The target is a DUF1858 domain-containing protein from Clostridia.

Target sequence: MVITKNTLMKDIVEFYPEAYEILARFGIKCLACDGMLNNTLEECAAFHKLDLEKLIKELKQLELPKTDKS

Starting antibody Fv, numbered sequentially along each chain: VH: QVQLQESGPGLVKPSETLSLTCTVSGYSISEYSDWNWIRQPFGKGLEWMGYINSKDRTDFNPSLKNRVTISRDTSKNQFSLKLSSVTAADTAVYYCARPDKDSGLAYWGQGTTVTVSS VL: DIQMTQSPSSLSASVGDRVTITCRASQDIRKYLNWYQQKPGKAPKLLIYYTDDLESGVPSRFSGSGSGTDYTFTISSLQPEDIATYFCQQVYNNPLTFGGGTKLEIK

Predicted starting complex, target first:
């Protein structure tokens, strides 16, 4: 998937399970709080007073394709 | 300094509605946070009942079968719990609580005991 | 709903002992787990969030660890003031759920 500032948090964590660790490193340590999963990435960053550009940059590493089997 | 204080009747008759209020001081209830109700039957574990947030979004424990309503009164800096159709199983200490940012529930009221009895 | 199974339900130890309490989640909660201390007649007090982060003002003798479904809370050297019931709580998904508690007593 393509991760942008308008992407929902729940979609990110469902598609990329590794996102949980990245989010926790940025201080997002209660996913069930304040309906966080139903917020966009931008809304979440604003609530936590995070650097949105840095957070997107880290999450976009998850967009890299998985290795094909051979 | 954030303080939460529960208030309401300590005795409620079966089939009636339990109604409690949490008064918040040192913090505006209009600020971003989850405003939670948790209960603890005597000698038992804790049960999350639900929350309301600054945008009036609510979520409730499905175990309570739609008996729960949570609301806010921003003019009084208060949020409230209503639990309908109570039985003896609803006898517990009731707490209001909020998280400290994205951590756990850091701020709790002292708790109020509600007994459901004829 | 995510069930939290906490053990033991009660524990007796001496001052200075290392105390260990465990919680098991019914599914992977990805370290979204908190620990609370509750003294008789008082509200719970948050000690640890996100598995191993200490809440401000909490003594360093308290610690947490774990991942996946298995989580551990440790008191490195038990003090008399640590008499309490301890609860874990998952904050991964609603409804928020707590472990059944561990009543800790001093011998």
């Amino acid at each position: 998937m393509v991760i942008t500032k308008n992407t929902l948090m729940k979609d990110i964590v469902e598609f990329y399970p590794e996102a949980y660790e990245i989010l926790a490193r940025f201080g997002i340590k209660c996913l069930a709080c304040d309906g966080m999963l139903n917020n966009t990435l931008e809304e979440c960053a604003a609530f936590h007073k995070l650097d949105l550009e840095k957070l997107i940059k880290e999450l976009k590493q998850l967009e890299l394709p998985k290795t094909d089997k051979s | 300094q954030v303080q939460l204080q529960e208030s309401g009747p300590g005795l409620v008759k079966p089939s009636e509605t339990l109604s409690l209020t949490c008064t918040v001081s040192g913090y505006s209830i209009s600020e971003y946070s989850d405003w939670n109700w948790i209960r603890q039957p005597f000698g038992k574990g804790l049960e999350w009942m639900g929350y309301i947030n600054s945008k009036d979004r609510t979520d409730f424990n499905p175990s309570l079968k739609n008996r729960v309503t949570i609301s806010r009164d921003t003019s009084k800096n208060q949020f409230s719990l209503k639990l309908s159709s109570v039985t003896a199983a609803d006898t517990a200490v009731y707490y209001c609580a909020r998280p400290d940012k994205d951590s756990g529930l850091a701020y709790w009221g002292q708790g109020t005991t509600v007994t459901v009895s004829s | 709903d995510i069930q939290m199974t906490q053990s033991p339900s009660s524990l007796s130890a001496s001052v200075g002992d290392r105390v260990t309490i465990t919680c098991r989640a019914s599914q992977d909660i990805r370290k979204y787990l908190n620990w609370y201390q509750q003294k008789p007649g008082k509200a719970p007090k948050l000690l640890i969030y996100y598995t191993d982060d200490l809440e401000s003002g909490v003594p360093s003798r308290f610690s947490g660890s774990g991942s996946g479904t298995d989580y551990t809370f440790t008191i490195s050297s038990l003090q008399p003031e640590d008499i309490a019931t301890y609860f874990c709580q998952q904050v991964y998904n609603n409804p928020l759920t707590f472990g059944g508690g561990t009543k800790l007593e001093i011998k």

Every structure and binding outcome here is a computed prediction, not a measurement.

## Mutant 1

Heavy-chain Y32->G + D102->G + S103->G removes side chains that rest on target F47, hydrogen-bond to H48 and graze C33, respectively. This is predicted to be strongly damaging. No reliable pose emerges, perhaps because glycines give up packing and loosen the loops.

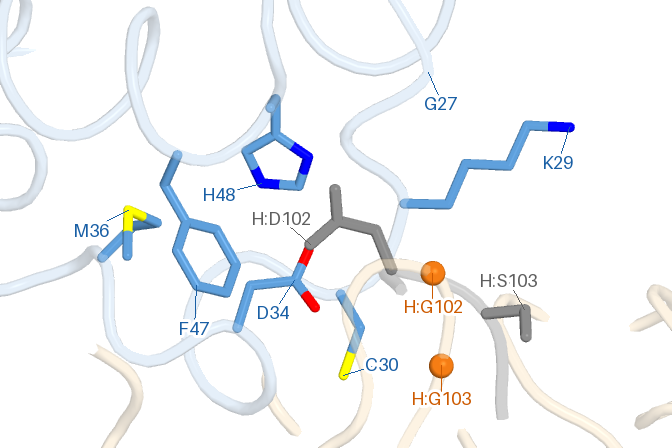
Heavy-chain D102->G + S103->G near target C30 and H48, with old side chains gray, new ones orange and target residues blue. Only one of the repeated predictions is pictured each time, with dashes for its possible hydrogen bonds; the discussion ignores those that don't recur across predictions.

## Mutant 2

Light-chain R30->K + Y49->N replaces residues lying against target Y20 and K29, respectively. The prediction is heavy damage, with no dependable pose. Lysine keeps the charge and asparagine loses a ring, but either could be responsible.

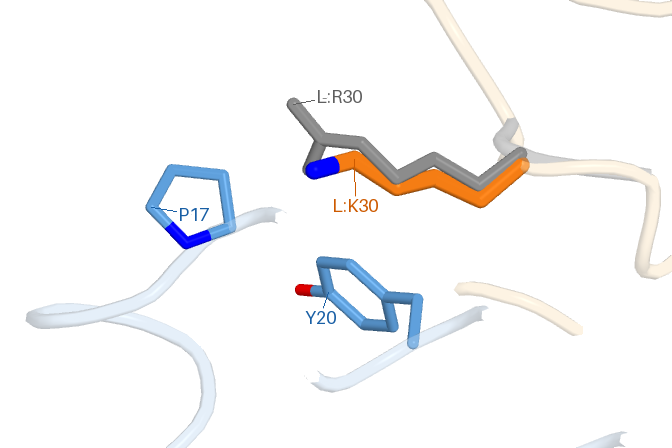
Light-chain R30->K, overlaid on the earlier pose, near target P17 and Y20.

## Mutant 3

This mutant combines heavy-chain Y32->L + D34->H with light-chain Y32->M. The heavy-chain residues touch target F47 and C33/D34, respectively; the light-chain tyrosine covers Y20 and K29 through L31 and hydrogen-bonds to the I28 backbone.

The set is predicted to be tolerated. In a shifted pose, leucine keeps F47, histidine bonds to the target D34/G35 backbone, and methionine retains Y20, K29 and C30. Neither tyrosine seems essential.

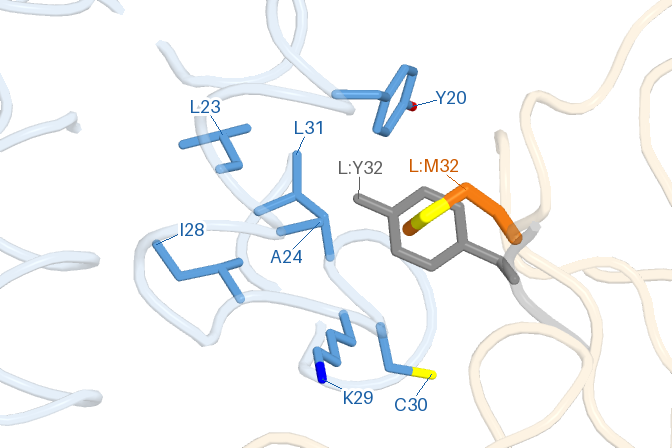
Light-chain Y32->M beside target Y20, K29 and C30.

## Mutant 4

In heavy-chain S33->H with light-chain Y50->R + N94->I, the serine has no stable contact, the tyrosine lies on target A24 and K29, and the asparagine brushes A32. These mutations are predicted to be tolerated. Histidine bonds to the target D34/G35 backbone and reaches M36 and F47, possibly compensating as both light-chain positions disengage.

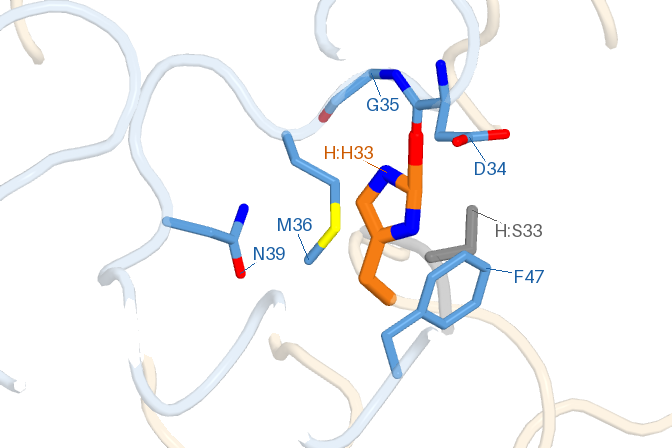
Heavy-chain S33->H near target D34, G35 and F47, with the old binder overlaid on the new pose.

## Mutant 5

Light-chain Y50->L + Y92->E replaces one ring on target A24 and K29 and another that hydrogen-bonds to Y20 and touches L31. The pair is predicted to be damaging, and its pose is uncertain. A carboxylate may suit the largely nonpolar Y20/L31 surface poorly.

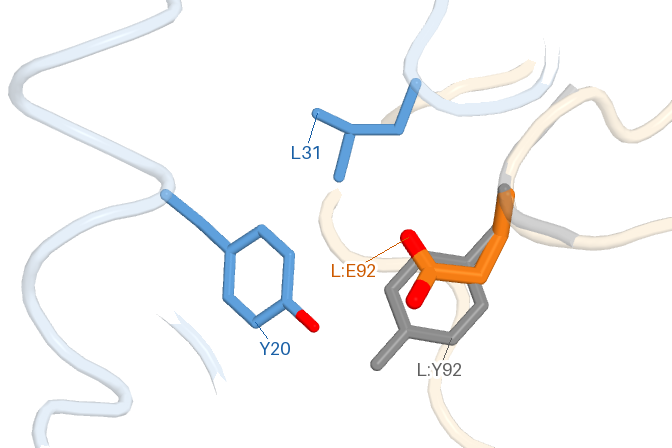
Light-chain Y92->E, overlaid on the earlier pose, near target Y20 and L31.

## Mutant 6

Heavy-chain S103->F with light-chain D53->S alters a faint contact with target C33 and a salt bridge to K29. Severe damage is predicted, with no trustworthy pose. Crowding by phenylalanine or loss of the charge pair could be the cause.

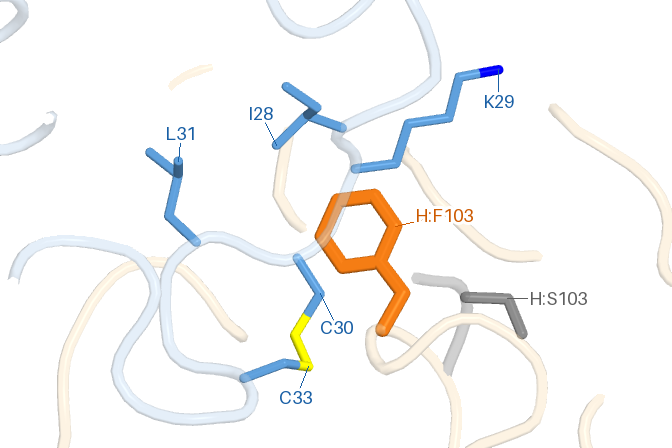
Heavy-chain S103->F, overlaid on the earlier pose, near target C30 and C33.

## Mutant 7

Heavy-chain Y32->W + R57->N changes the ring on target F47 and an arginine skimming N39. Together they are predicted to be tolerated. Tryptophan still meets F47, suggesting room for varied shapes, while asparagine makes no lasting contact.

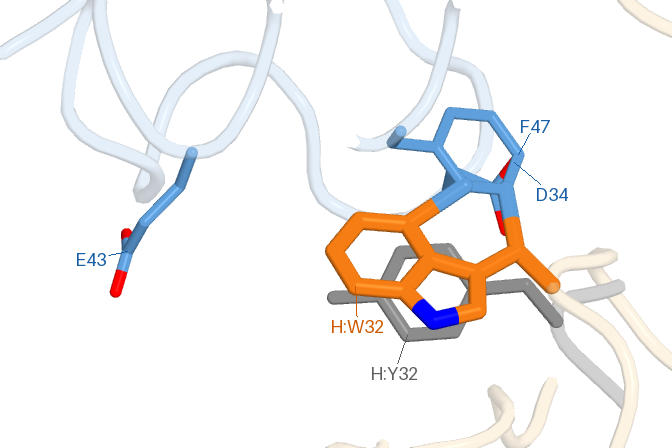
Heavy-chain Y32->W beside target F47.

## Mutant 8

Heavy-chain R57->K with light-chain Y50->F revisits the light touch on target N39 and the ring on A24 and K29. Both together are predicted to be tolerated. Lysine stays peripheral and phenylalanine preserves the packing, so the hydroxyl appears dispensable.

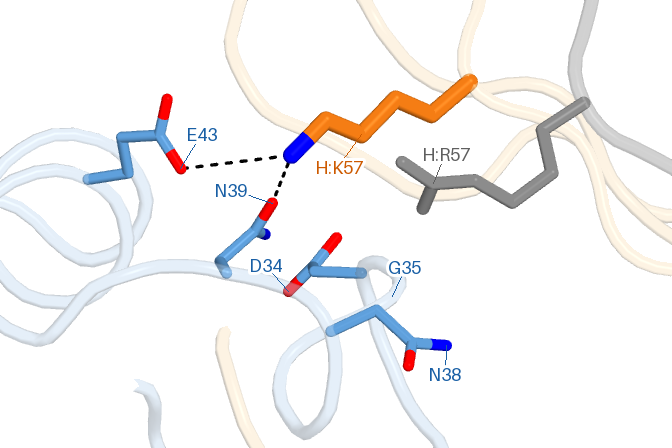
Heavy-chain R57->K near target N38 and N39.

## Mutant 9

Heavy-chain R57->H joins light-chain R30->F + D53->K, at residues that graze target N39, rest on Y20 and pair with K29, respectively. The combination is predicted to be very damaging and yields no convincing pose. Repulsion between the new lysine and target K29 is one possible cause.

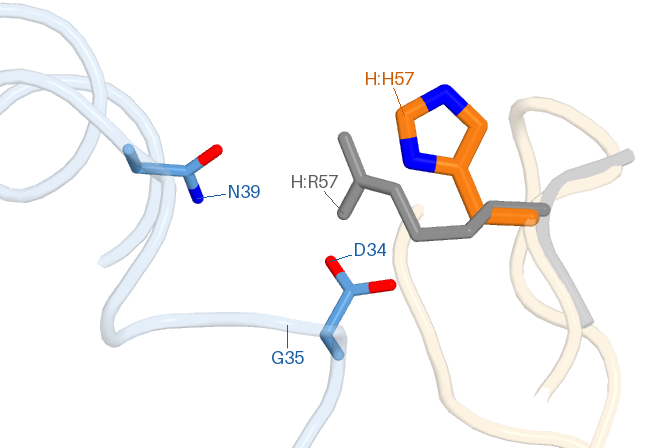
Heavy-chain R57->H, overlaid on the earlier pose, near target N39.

## Mutant 10

Heavy-chain Y32->H with light-chain Y32->R replaces the tyrosines on target F47 and on the Y20/K29/C30/L31 patch. This is predicted to be highly advantageous, and it replaces the start as the best design so far.

Histidine keeps F47, while arginine lies on Y20 and bonds to the Y20 and K29 backbones. The pose shifts, bringing heavy-chain D34 to target G35 and heavy-chain Y51 to N38. The gain may come from this reseating, and neither mutation can be credited alone.

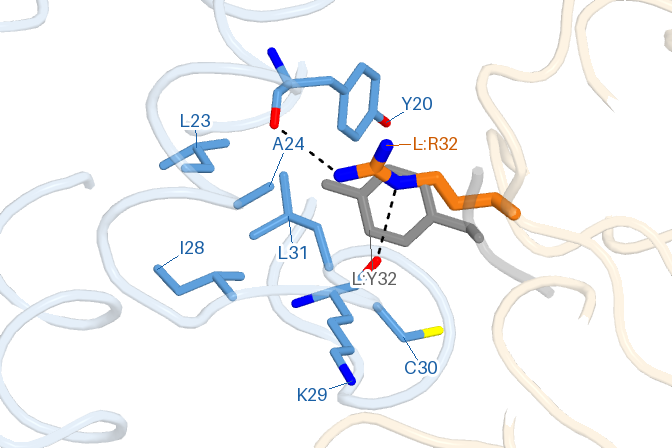
Light-chain Y32->R beside target Y20 and K29.

## Mutant 11

Next comes heavy-chain R57->N with light-chain Y92->F. The arginine now touches target N38, hydrogen-bonds to N39 and pairs with E43; the tyrosine contacts Y20. Against the best design so far, the pair is predicted to be strongly damaging.

Phenylalanine stays on Y20 without the backbone hydrogen bond. Asparagine hardly reaches N39, and heavy-chain N53 and K55 also lose contacts, suggesting that this edge loosens.

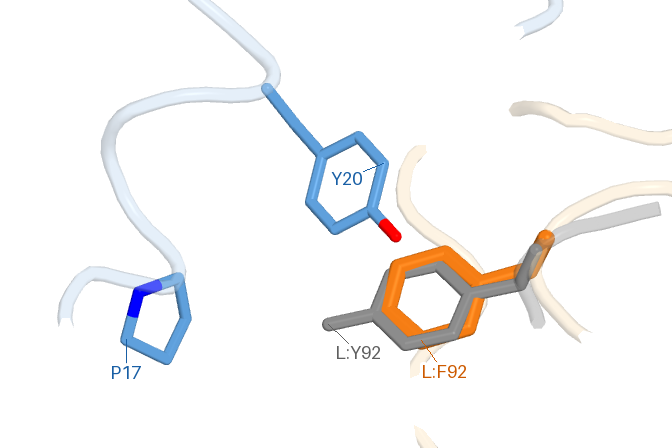
Light-chain Y92->F beside target P17 and Y20.

## Mutant 12

Heavy-chain D34->S with light-chain R32->L replaces an aspartate that bonds to the target G35 backbone but sits near the like-charged target D34, and the arginine bonded to Y20 and K29. The result is predicted to be advantageous and becomes the best design so far.

Serine bonds to the target C33 backbone, and leucine keeps the Y20 packing. Relief of charge repulsion may contribute, although its removal in mutant 3 brought no net gain.

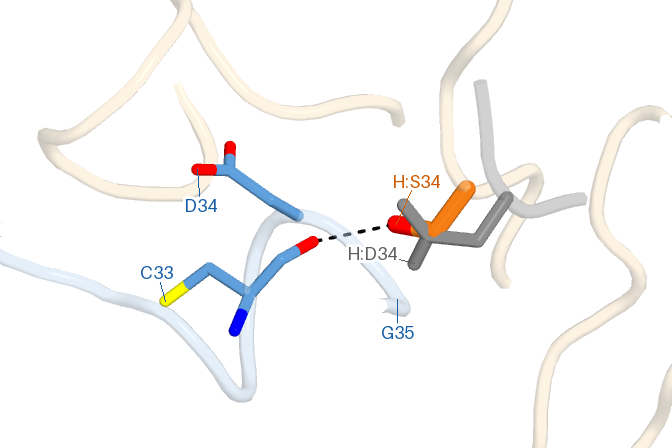
Heavy-chain D34->S beside target C33, D34 and G35.

## Mutant 13

Light-chain Y50->E + N94->I alters the ring on target A24 and K29 and a marginal contact with A32 and L37. It is predicted to be damaging. Glutamate only brushes K29, isoleucine only brushes L37, and heavy-chain P99 leaves C33. The lost packing seems to go uncompensated in this combination.

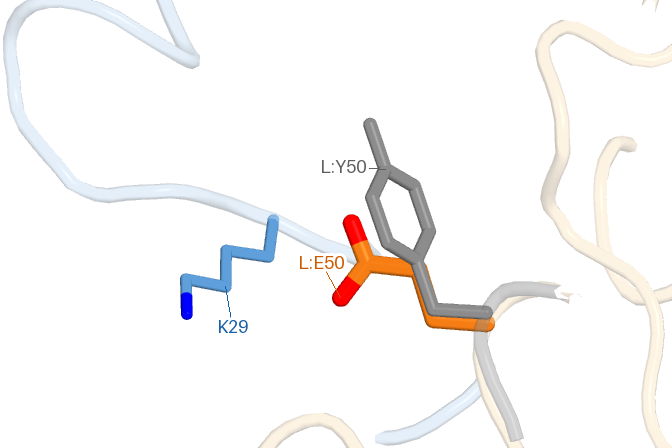
Light-chain Y50->E near target K29, with the old binder overlaid on the new pose.

## Mutant 14

Heavy-chain S33->R + Y51->L + D102->H changes a serine grazing target D34, a tyrosine on G35 that bonds to N38, and an aspartate bonded to D34 and H48. The prediction is severe damage. Leucine keeps only G35 and the other two scarcely engage, so lost hydrogen bonds are a plausible cause.

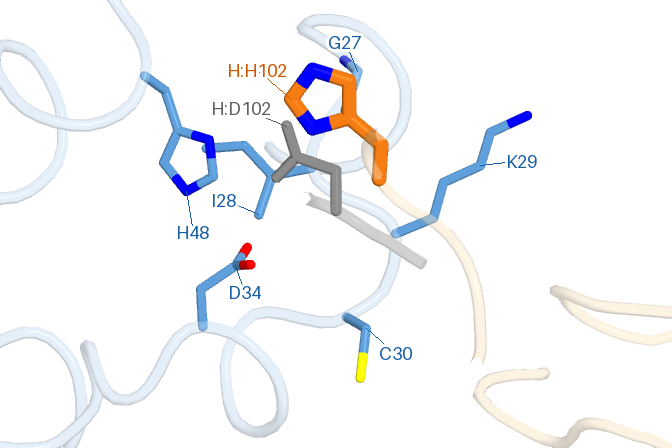
Heavy-chain D102->H near target G27, K29, C30 and H48.

## Mutant 15

Light-chain E55->Q + Y92->F changes a residue with no stable contact and the tyrosine on target Y20. This is predicted to be tolerated, so the best design so far remains mutant 12. Glutamine stays unengaged, while phenylalanine keeps the backbone bond to Y20 and adds P17, suggesting that the hydroxyl is unnecessary here.

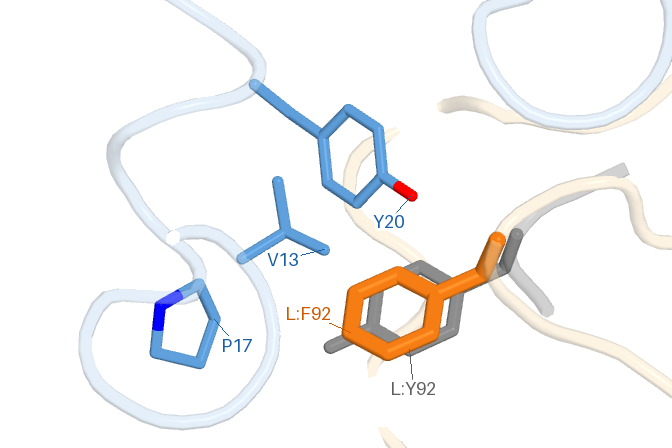
Light-chain Y92->F near target V13, P17 and Y20.

## Mutant 16

Heavy-chain R57->N accompanies light-chain Y50->E + Y92->F. The arginine bonds to the target N38 backbone and pairs with E43, while the tyrosines cover A24/K29 and Y20. The trio is predicted to be advantageous and is kept.

The pose shifts: asparagine nestles against target N38 and N39, phenylalanine spans V13, P17 and Y20, and heavy-chain S34 gains backbone bonds at A32 and C33. Glutamate barely meets K29. All three mutations appeared in damaging mutants earlier, so their value probably depends on the pose and their companions.

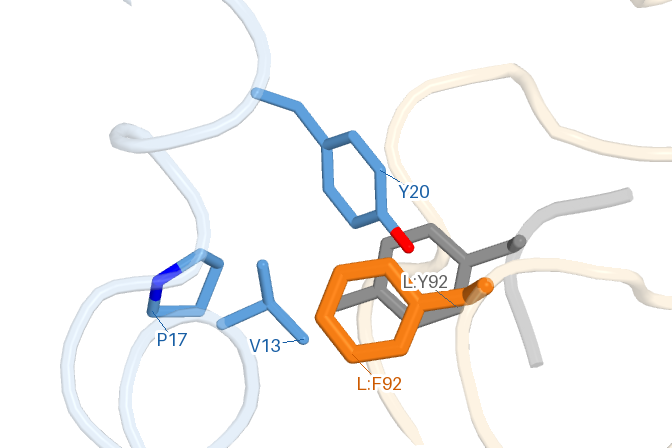
Light-chain Y92->F against target V13, P17 and Y20.

## What the predictions favor

Mutant 16 is the best overall, predicted to be far better than the start, with a confidently modelled interface. It carries heavy-chain Y32->H + D34->S + R57->N and light-chain Y32->L + Y50->E + Y92->F.

Final sequence: VH: QVQLQESGPGLVKPSETLSLTCTVSGYSISEHSSWNWIRQPFGKGLEWMGYINSKDNTDFNPSLKNRVTISRDTSKNQFSLKLSSVTAADTAVYYCARPDKDSGLAYWGQGTTVTVSS VL: DIQMTQSPSSLSASVGDRVTITCRASQDIRKLLNWYQQKPGKAPKLLIYETDDLESGVPSRFSGSGSGTDYTFTISSLQPEDIATYFCQQVFNNPLTFGGGTKLEIK

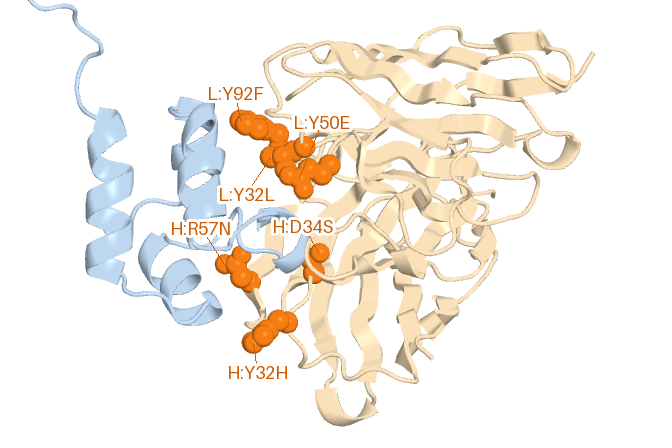
The final complex, with the target pale blue, the binder pale orange and mutated side chains as orange spheres.

The predictions favor nonpolar packing on target V13, P17 and Y20, supplied by light-chain F92 and L32. Along target A32 through N39, they favor hydrogen bonding, largely to backbone, from neutral polar residues: heavy-chain S34, Y51, N53 and N57. Target F47 accepts various rings or leucine at heavy-chain position 32. Complementary charges complete the interface, with light-chain R30 on target E21 and heavy-chain D59 on K10.

Glycine-rich replacements, glutamate against target Y20, and like charges facing target K29 or D34 look best avoided. Every mutant altering light-chain R30 or D53, or heavy-chain D102 or S103, is predicted to be strongly damaging. None of these was changed alone, so they are cautions that still need testing individually.